# Reading the Interface Between an Antibody and a Penicillin-Binding Protein

The target is a penicillin-binding protein from Enterobacterales; the sequence shown may be one domain of it.

Target sequence: MDIKISIADTCFEHLSATEYDAYVAELGARVKEVYPESSLLIVHDGDETTFTAEGFHDNEEVRIVLHELQQDVLQHGHWRS

Starting antibody, VH and VL, each numbered sequentially: VH: QVQLVQSGAEVKKPGSSVKVSCKASGGTSRANGISWVRQAPGQGLEWMGWIIPMDGKANYAQKFQGRVIITADESSNTAYMELNSLKSEDTAVYYCAKIENNLLILPPSGADLSFAIWGQGTMVTVSS VL: DIVLTQTPLSLPVSLGDQASISCRSSQSVVLSNGNNALHWYLQKPGQSPKLLIYKASNRYSGVPDRFSGSGSGTDFTLKISRVEAEDLGVYFCSQSFGPSSVTFGAGTKLELK

Predicted structure:
């Protein structure tokens, strides 16, 4: 069960390096809470945020959950405090 | 249960290239990384770079940038390290090692790269 | 690059002794999540390195509890409470603080007096 989250470069234009680190750490923790048996890779490269899920019963459902988690962490995460 | 088996010893002339293979047996994740480390005779350990197959991009130590190419073939669970323009100081045992962490964030800091499982090593001798 | 300085470079012991090995980093290796990106390996003659301690203080699976790691930031210590014959070899510390910046200490040879 493998997950890759590629975060768009434009997401970071308004974040400090410290804020980015805190954001991705919180996102990683949240994803591992939902999918504790997964191997998780978070990168930032490219123009769009994308989600890849492999080896799940329903990979598309996982991608939807990942998108929702990413949005919630970005907008409401503890890293903002 | 994961084991890393490397290709056999090689003797090379200066200016040539070497390509060392590292085959993983047992279940390995495409999101886990493979690192390359060398050790010259009687010397310490020197990290060369790593690859995460699911990412597909290699990361290189500054010293080896431009001379080393690290790749992965997912169909055979094999990683490769190619070192070009060999010199006598490149004589070393070359190891592959599996990165222990199953949560990786790239870049920047936050990578906790401990190497739990190591290949047996490949002796590469560069001599005229 | 982050330089790791190990002391001593050679540590002669008798079996049953306590052993202590120091690793000092040229800069802090504390990650943003609070973890120390510092690890300890043992290499026996003719063998590949074996992971002992990760994140400064966590024993890897199967490592005896006579091994302990401590320290934070720049100063780290590996201790062996009672040295056994199987513990002889060269100990390396390693840091992985930044991507593409893994380095190792020069090693400490644990050997019989």
């Amino acid at each position: 069960m493998d997950i890759k989250i590629s975060i768009a470069d434009t997401c970071f234009e308004h974040l400090s390096a410290t804020e980015y680190d805190a954001y991705v750490a919180e996102l990683g923790a949240r994803v591992k809470e939902v999918y504790p048996e997964s191997s998780l890779l978070i990168v930032h490269d490219g123009d769009e945020t994308t989600f890849t899920a492999e080896g799940f019963h329903d990979n598309e459902e996982v991608r939807i959950v990942l998108h929702e988690l990413q949005q919630d962490v970005l907008q409401h995460g503890h890293w903002r405090s | 249960q994961v084991q890393l088996v490397q290709s056999g010893a090689e003797v090379k002339k200066p200016g040539s290239s070497v390509k060392v293979s590292c085959k993983a047996s047992g279940g390995t994740s495409r999101a886990n990384g493979i690192s390359w480390v060398r050790q010259a005779p009687g010397q310490g350990l020197e990290w060369m770079g790593w690859i995460i197959p699911m990412d597909g991009k290699a990361n290189y130590a500054q010293k080896f940038q431009g001379r080393v190419i690290i790749t992965a073939d997912e169909s055979s669970n094999t990683a490769y390290m190619e070192l070009n323009s060999l010199k006598s100081e490149d004589t070393a045992v070359y190891y592959c090692a599996k990165i222990e962490n199953n949560l990786l964030i790239l870049p920047p800091s936050g990578a906790d790269l401990s190497f739990a499982i190591w290949g047996q090593g490949t002796m590469v001798t560069v001599s005229s | 690059d982050i330089v790791l300085t190990q002391t001593p470079l050679s540590l002669p012991v008798s079996l049953g002794d306590q052993a202590s090995i120091s690793c000092r980093s040229s800069q802090s290796v504390v990650l943003s999540n609070g973890n120390n990106a510092l690890h300890w390996y043992l290499q026996k003659p003719g063998q590949s390195p074996k992971l002992l301690i990760y994140k400064a203080s966590n024993r890897y699976s199967g490592v005896p509890d006579r091994f302990s790691g401590s320290g934070s930031g720049t100063d780290f210590t590996l201790k062996i409470s009672r040295v056994e014959a199987e513990d002889l070899g060269v100990y390396f510390c390693s840091q992985s603080f930044g991507p593409s910046s893994v380095t190792f200490g020069a090693g400490t040879k644990l050997e019989l007096k």

Every structure and every change in binding below comes from a structure prediction model's view of the interface; none was measured in a laboratory.

## CDR-H3 beside target K32 and L40

Q: Does predicted binding survive VH N102D and L103V intact?

A: Yes, and it improves on the starting design. N102 packs on target S39; D102 instead forms a salt bridge with target K32, keeping the backbone pairing with L40. V103 still packs on L40 but trades G28 for K32. The new pairing of opposite charges probably helps, though the two mutations are not separated. Both carry forward in the new running best.

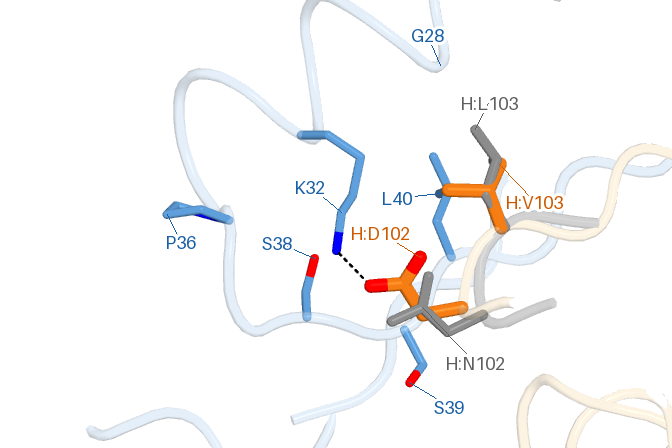
VH N102D and L103V, old side chains gray and new ones orange, with target G28, K32, P36, S38, S39 and L40 in blue. Only one of the repeated predictions is pictured each time, with dashes for its possible hydrogen bonds; the text follows the consensus of the predictions, so the two can differ.

## CDR-H2 between target K4 and D45

Q: Tell me what VH D55Y and S109A do to predicted affinity for the target.

A: They leave it about unchanged, so the running best stays as it was. D55 has a salt bridge with target K4; Y55 gives that up and packs on V43 and D45. In CDR-H3, S109 hydrogen-bonds to target D21, while A109 hardly reaches it. Gains and losses may simply offset each other.

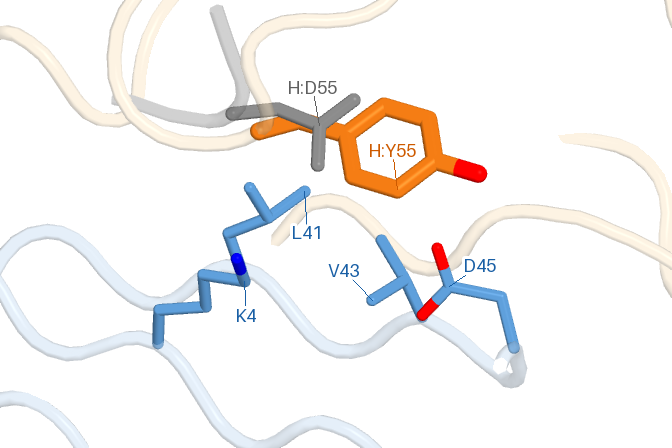
VH D55Y, with target K4, L41, V43 and D45.

## Three loops around the edge

Q: Do VH S29Y, VH D102W and VL S32W make this candidate a weaker predicted binder of the target?

A: Yes, far weaker, and the mutations are dropped. S29 hydrogen-bonds to target D2 and S39, D102 bridges to K32, and VL S32 bonds to D21. The model finds no reliable placement for the bulky replacements, so their new contacts can't be read. Tryptophan at 102 has no charge to offer K32, which may be part of the loss.

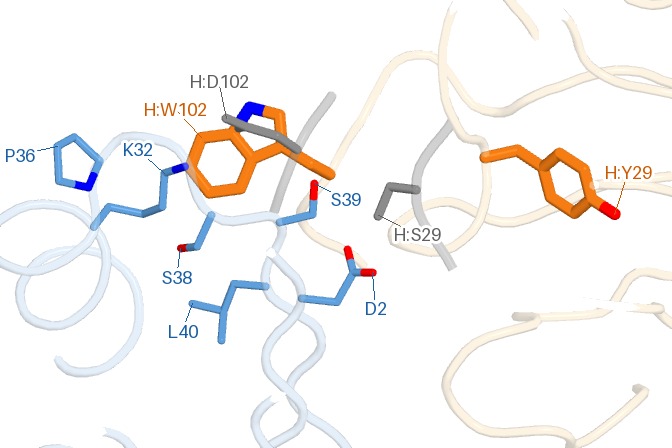
VH D102W and S29Y laid onto the earlier design's pose, with target D2, K32, P36, S38, S39 and L40.

Q: Is predicted binding lower or higher after VH R30S, D55L, D102N and P108E?

A: Much lower than the running best, which stands. R30, D55 and D102 hold salt bridges with target E54, K4 and K32; P108 packs on Y20 and H44. The candidate's pose is too uncertain to show what replaces them. Losing three charged partners at once likely contributes, but no single mutation can be blamed.

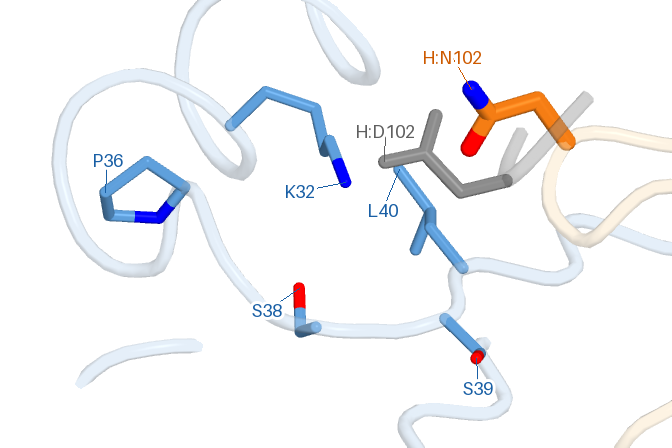
VH D102N, with target K32, P36, S38, S39 and L40.

## The middle of CDR-H3 on the target strand

Q: Consider VH V103M, L104Y, P107Y and S109N. Do they raise, lower or preserve predicted binding?

A: They lower it, and the running best is kept. V103 packs on target K32 and L40. L104 pairs through its backbone with L40 and I42 while its side chain packs on L41. P107 only grazes Y20, and S109 hydrogen-bonds to D21. The new arrangement is not confidently modelled. Tyrosine's polar hydroxyl may suit the greasy L41 poorly.

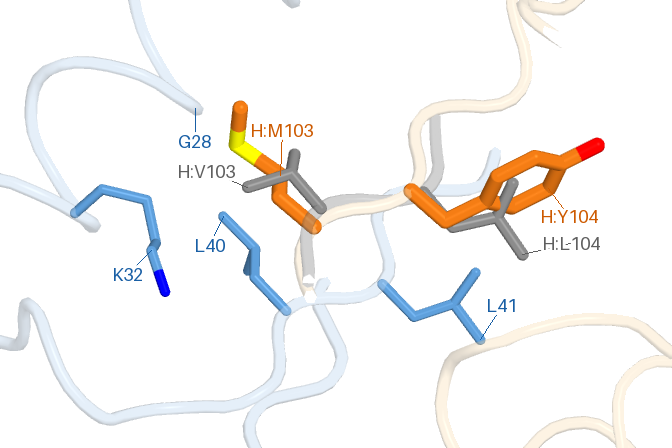
VH L104Y and V103M, with target G28, K32, L40 and L41.

Q: True or false: VH S29R, L104S, I105R and S109L would cost the antibody some of its predicted binding.

A: True; a great deal is lost, and nothing carries forward. I105 packs on target V24 and I42, both hydrophobic, and L104 rests on L41. S29 and S109 supply hydrogen bonds to D2, S39 and D21. No trustworthy pose emerges, but a charged arginine in place of I105 is plausibly a poor match for V24 and I42.

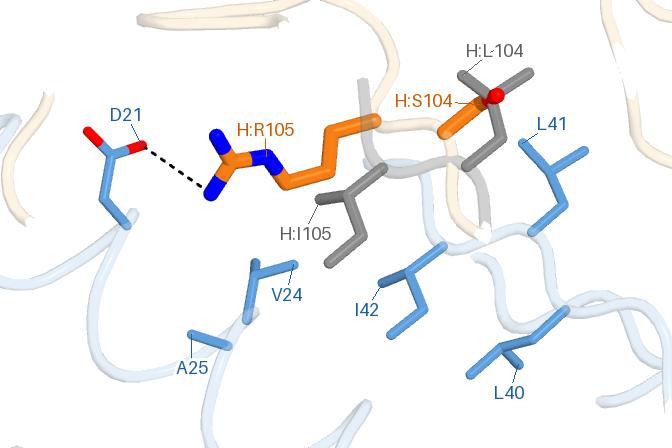
VH I105R and L104S, with target D21, V24, A25, L40, L41 and I42.

Q: Does predicted binding survive VH D55Y, L104F and P107S intact?

A: Yes, and it improves greatly; all three mutations enter the running best. Y55 again exchanges the K4 salt bridge for packing on target V43 and D45. F104 preserves L104's backbone pairing and its packing on L41. S107 packs on Y20 and hydrogen-bonds to D21, where P107 had little contact. That added polar contact may help, but the mutations' shares remain unknown. Elsewhere, M54 gains a backbone hydrogen bond to K4 and P108 loses H44.

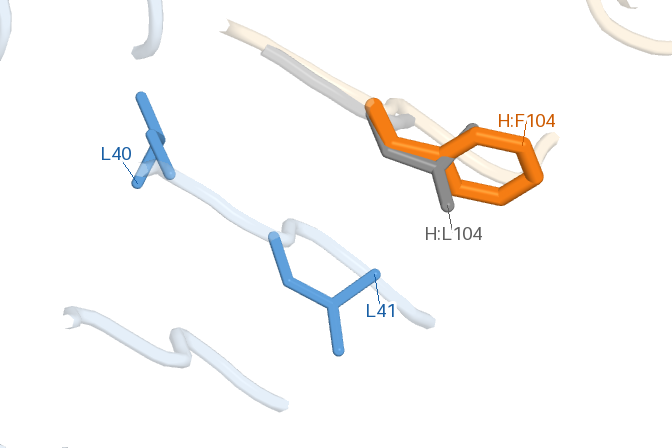
VH L104F, with target L40 and L41.

## Aromatic side chains in CDR-H2 and CDR-H3

Q: Tell me what VH Y55W and V103W do to predicted affinity.

A: They lower it sharply, so Y55 and V103 remain. W55 actually keeps target V43 and D45 and adds packing on L41 and a hydrogen bond to D45. W103, however, loses K32 and only skims L40, and M54 loses contacts with I3, K4 and T52. Tryptophan's size at 103 is a possible cause.

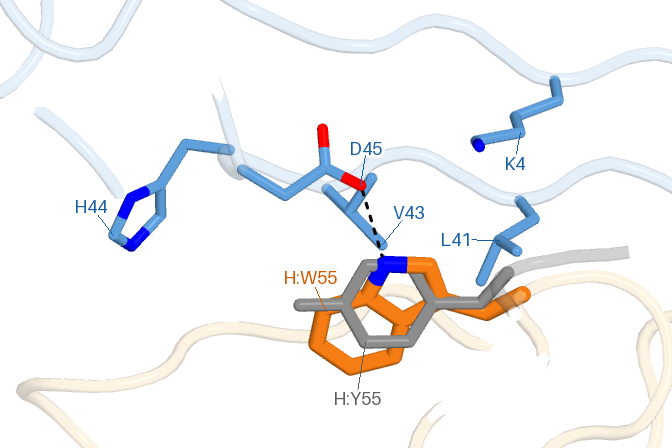
VH Y55W, with target K4, L41, V43, H44 and D45.

## The light chain near target T18 and D21

Q: Do VH I99A and VL L31H, S32H and G98T make this candidate a weaker predicted binder?

A: No, a stronger one, and all four carry forward. VL H32 packs on target T18, whereas S32 contacts D21. The other three positions have no steady target contact before or after. VH P108 now packs on D21, and S109 adds a backbone hydrogen bond there, but S29 loses D2 and M54 loses contacts with I3 and K4. The contacts do not clearly explain the gain.

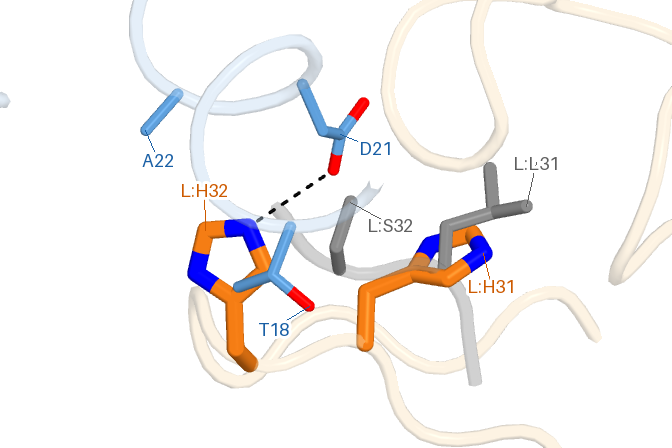
VL S32H and L31H, with target T18, D21 and A22.

## The far end of CDR-H3

Q: Is predicted binding lower or higher after VH I105K, P108H and S109Y?

A: Far lower, and the running best is unchanged. K105 still packs on target V24 but loses I42. H108 leaves D21 for a marginal touch on H44, and Y109 swaps its D21 hydrogen bonds for packing on A17. S107 also loses its bond to D21. A charged lysine probably fits the hydrophobic V24 and I42 less well than isoleucine does.

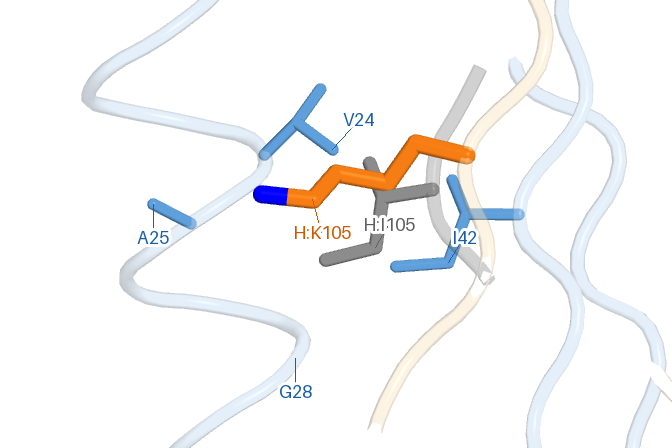
VH I105K, with target V24, A25, G28 and I42.

## From target D45 to K32

Q: Consider VH K57R, D102H, L106I and S107P. Do they raise, lower or preserve predicted binding?

A: They lower it severely and are not kept. K57 has a salt bridge with target D45 that R57 nearly loses. H102 hydrogen-bonds to S39 but gives up the K32 bridge. I106 keeps its backbone pairing with I42 and adds H44, yet loses packing on V43. P107 trades D21 for Y20 and H44. Weakened charge pairing is a likely factor among several.

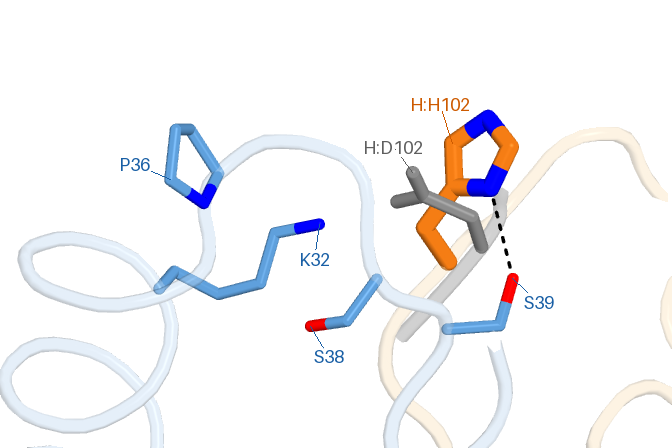
VH D102H, with target K32, P36, S38 and S39.

Q: True or false: VH V103Y and L106T would cost the antibody some of its predicted binding.

A: True; the loss is large, and V103 and L106 stay. Y103 still packs on target L40 but not K32. T106 retains both the backbone pairing with I42 and the packing on V43. Y55 even gains L41 and a hydrogen bond to D45, while A31 loses L41. These modest shifts do not account for so large a drop.

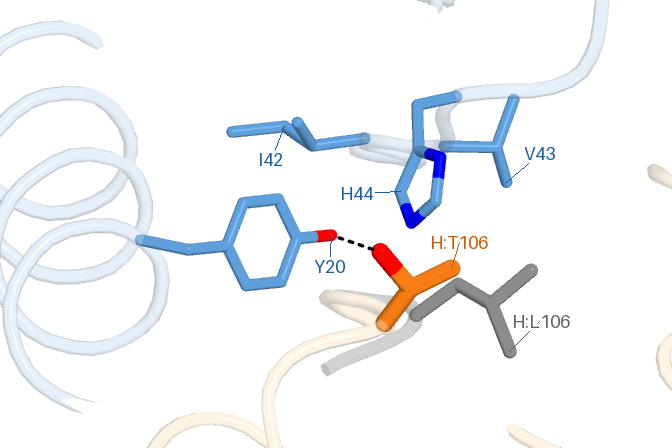
VH L106T, with target Y20, I42, V43 and H44.

## Around target D21

Q: Does predicted binding survive VH K57Y, S107D and S109D intact?

A: No, it weakens drastically, and the running best holds. Y57 loses the salt bridge with target D45. D107 sits close to D21, and D109 has no steady contact where S109 had hydrogen bonds to D21. The D102 bridge to K32 disappears too. Repulsion between the like charges of D107 and D21 is a reasonable partial explanation.

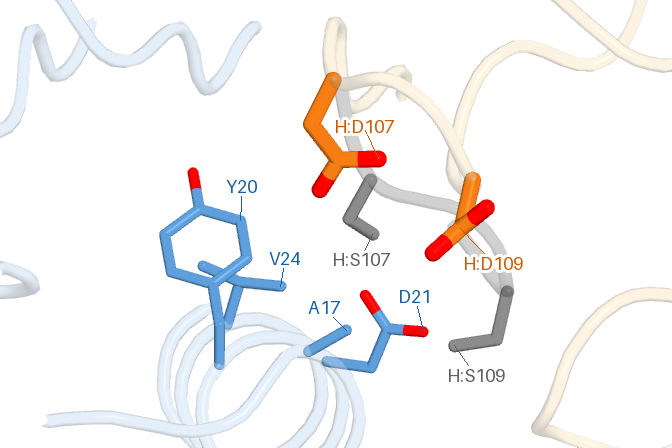
VH S107D and S109D, with target A17, Y20, D21 and V24.

Q: Tell me what VH S29N, M54L, Y55F and S109D do to predicted affinity.

A: They lower it by a wide margin, so none is retained. L54 keeps target D2 and L41 and adds K4; F55 keeps V43 and D45. N29 hardly meets S39, and D109 exchanges D21 for a faint touch on A17. D102 also loses its backbone pairing with L40. An acidic side chain is probably unwelcome near D21, but the other mutations may matter as well.

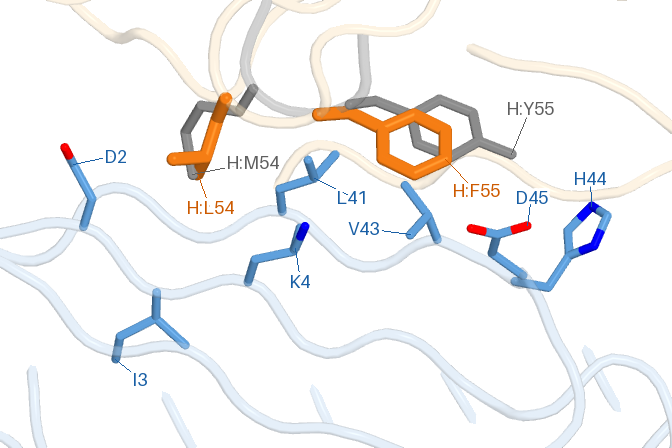
VH Y55F and M54L, with target D2, I3, K4, L41, V43, H44 and D45.

## The hydrophobic centre

Q: Do VH Y55F, I105L and L106G make this candidate a weaker predicted binder?

A: Yes, much weaker, and the running best stands. F55 packs on target L41 and V43 but leaves D45. L105 gains backbone pairing with I42 yet loses I105's packing on V24 and I42. G106 loses its I42 pairing and V43 packing, and K57 loses its bridge to D45. Glycine has no side chain to cover V43, a likely part of the cost.

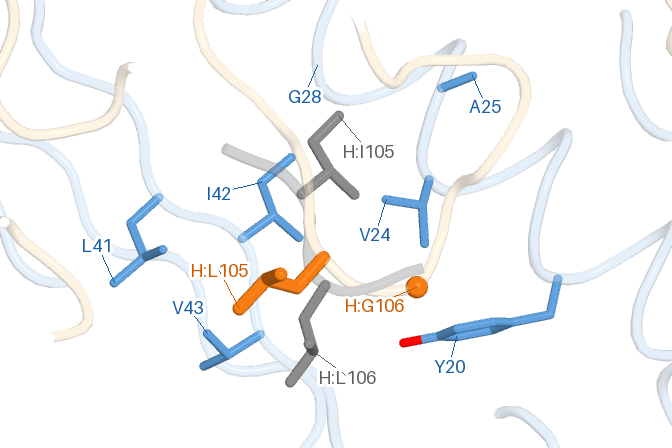
VH I105L and L106G with Y55F, and target Y20, V24, A25, G28, L41, I42 and V43.

## The complex as a whole

The overall best is the candidate that introduced VH I99A with VL L31H, S32H and G98T, on top of the earlier gains. It is predicted to bind far better than the starting design.

Final antibody, VH and VL: VH: QVQLVQSGAEVKKPGSSVKVSCKASGGTSRANGISWVRQAPGQGLEWMGWIIPMYGKANYAQKFQGRVIITADESSNTAYMELNSLKSEDTAVYYCAKAENDVFILSPSGADLSFAIWGQGTMVTVSS VL: DIVLTQTPLSLPVSLGDQASISCRSSQSVVHHNGNNALHWYLQKPGQSPKLLIYKASNRYSGVPDRFSGSGSGTDFTLKISRVEAEDLGVYFCSQSFTPSSVTFGAGTKLELK

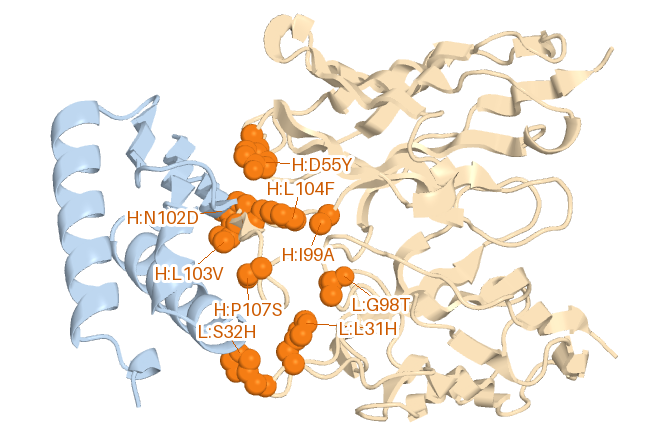
The whole final complex, target pale blue and antibody pale orange, with side chains that differ from the start shown as orange spheres.

Q: What does this target want from a binder?

A: The predictions favor a CDR-H3 that pairs along the target strand from L40 to I42, with hydrophobic side chains beneath it. At 104, leucine and phenylalanine both serve; at 105 and 106, isoleucine and leucine are the best seen, and charged, polar or missing side chains there appear only in losing candidates. At 103, compact valine is favored over methionine, tyrosine and tryptophan.

Charge should be matched. D102 suits target K32, and K57 suits D45. Near D21, small polar serines at 107 and 109 look best, and added acids are best avoided, although alanine at 109 was tolerated alongside D55Y. At 55, tyrosine is a sound choice, but aspartate also served in earlier designs. On the light chain, H32 accompanies a gain.

Because mutations were always tested in groups, these are preferences to test one at a time, not settled rules.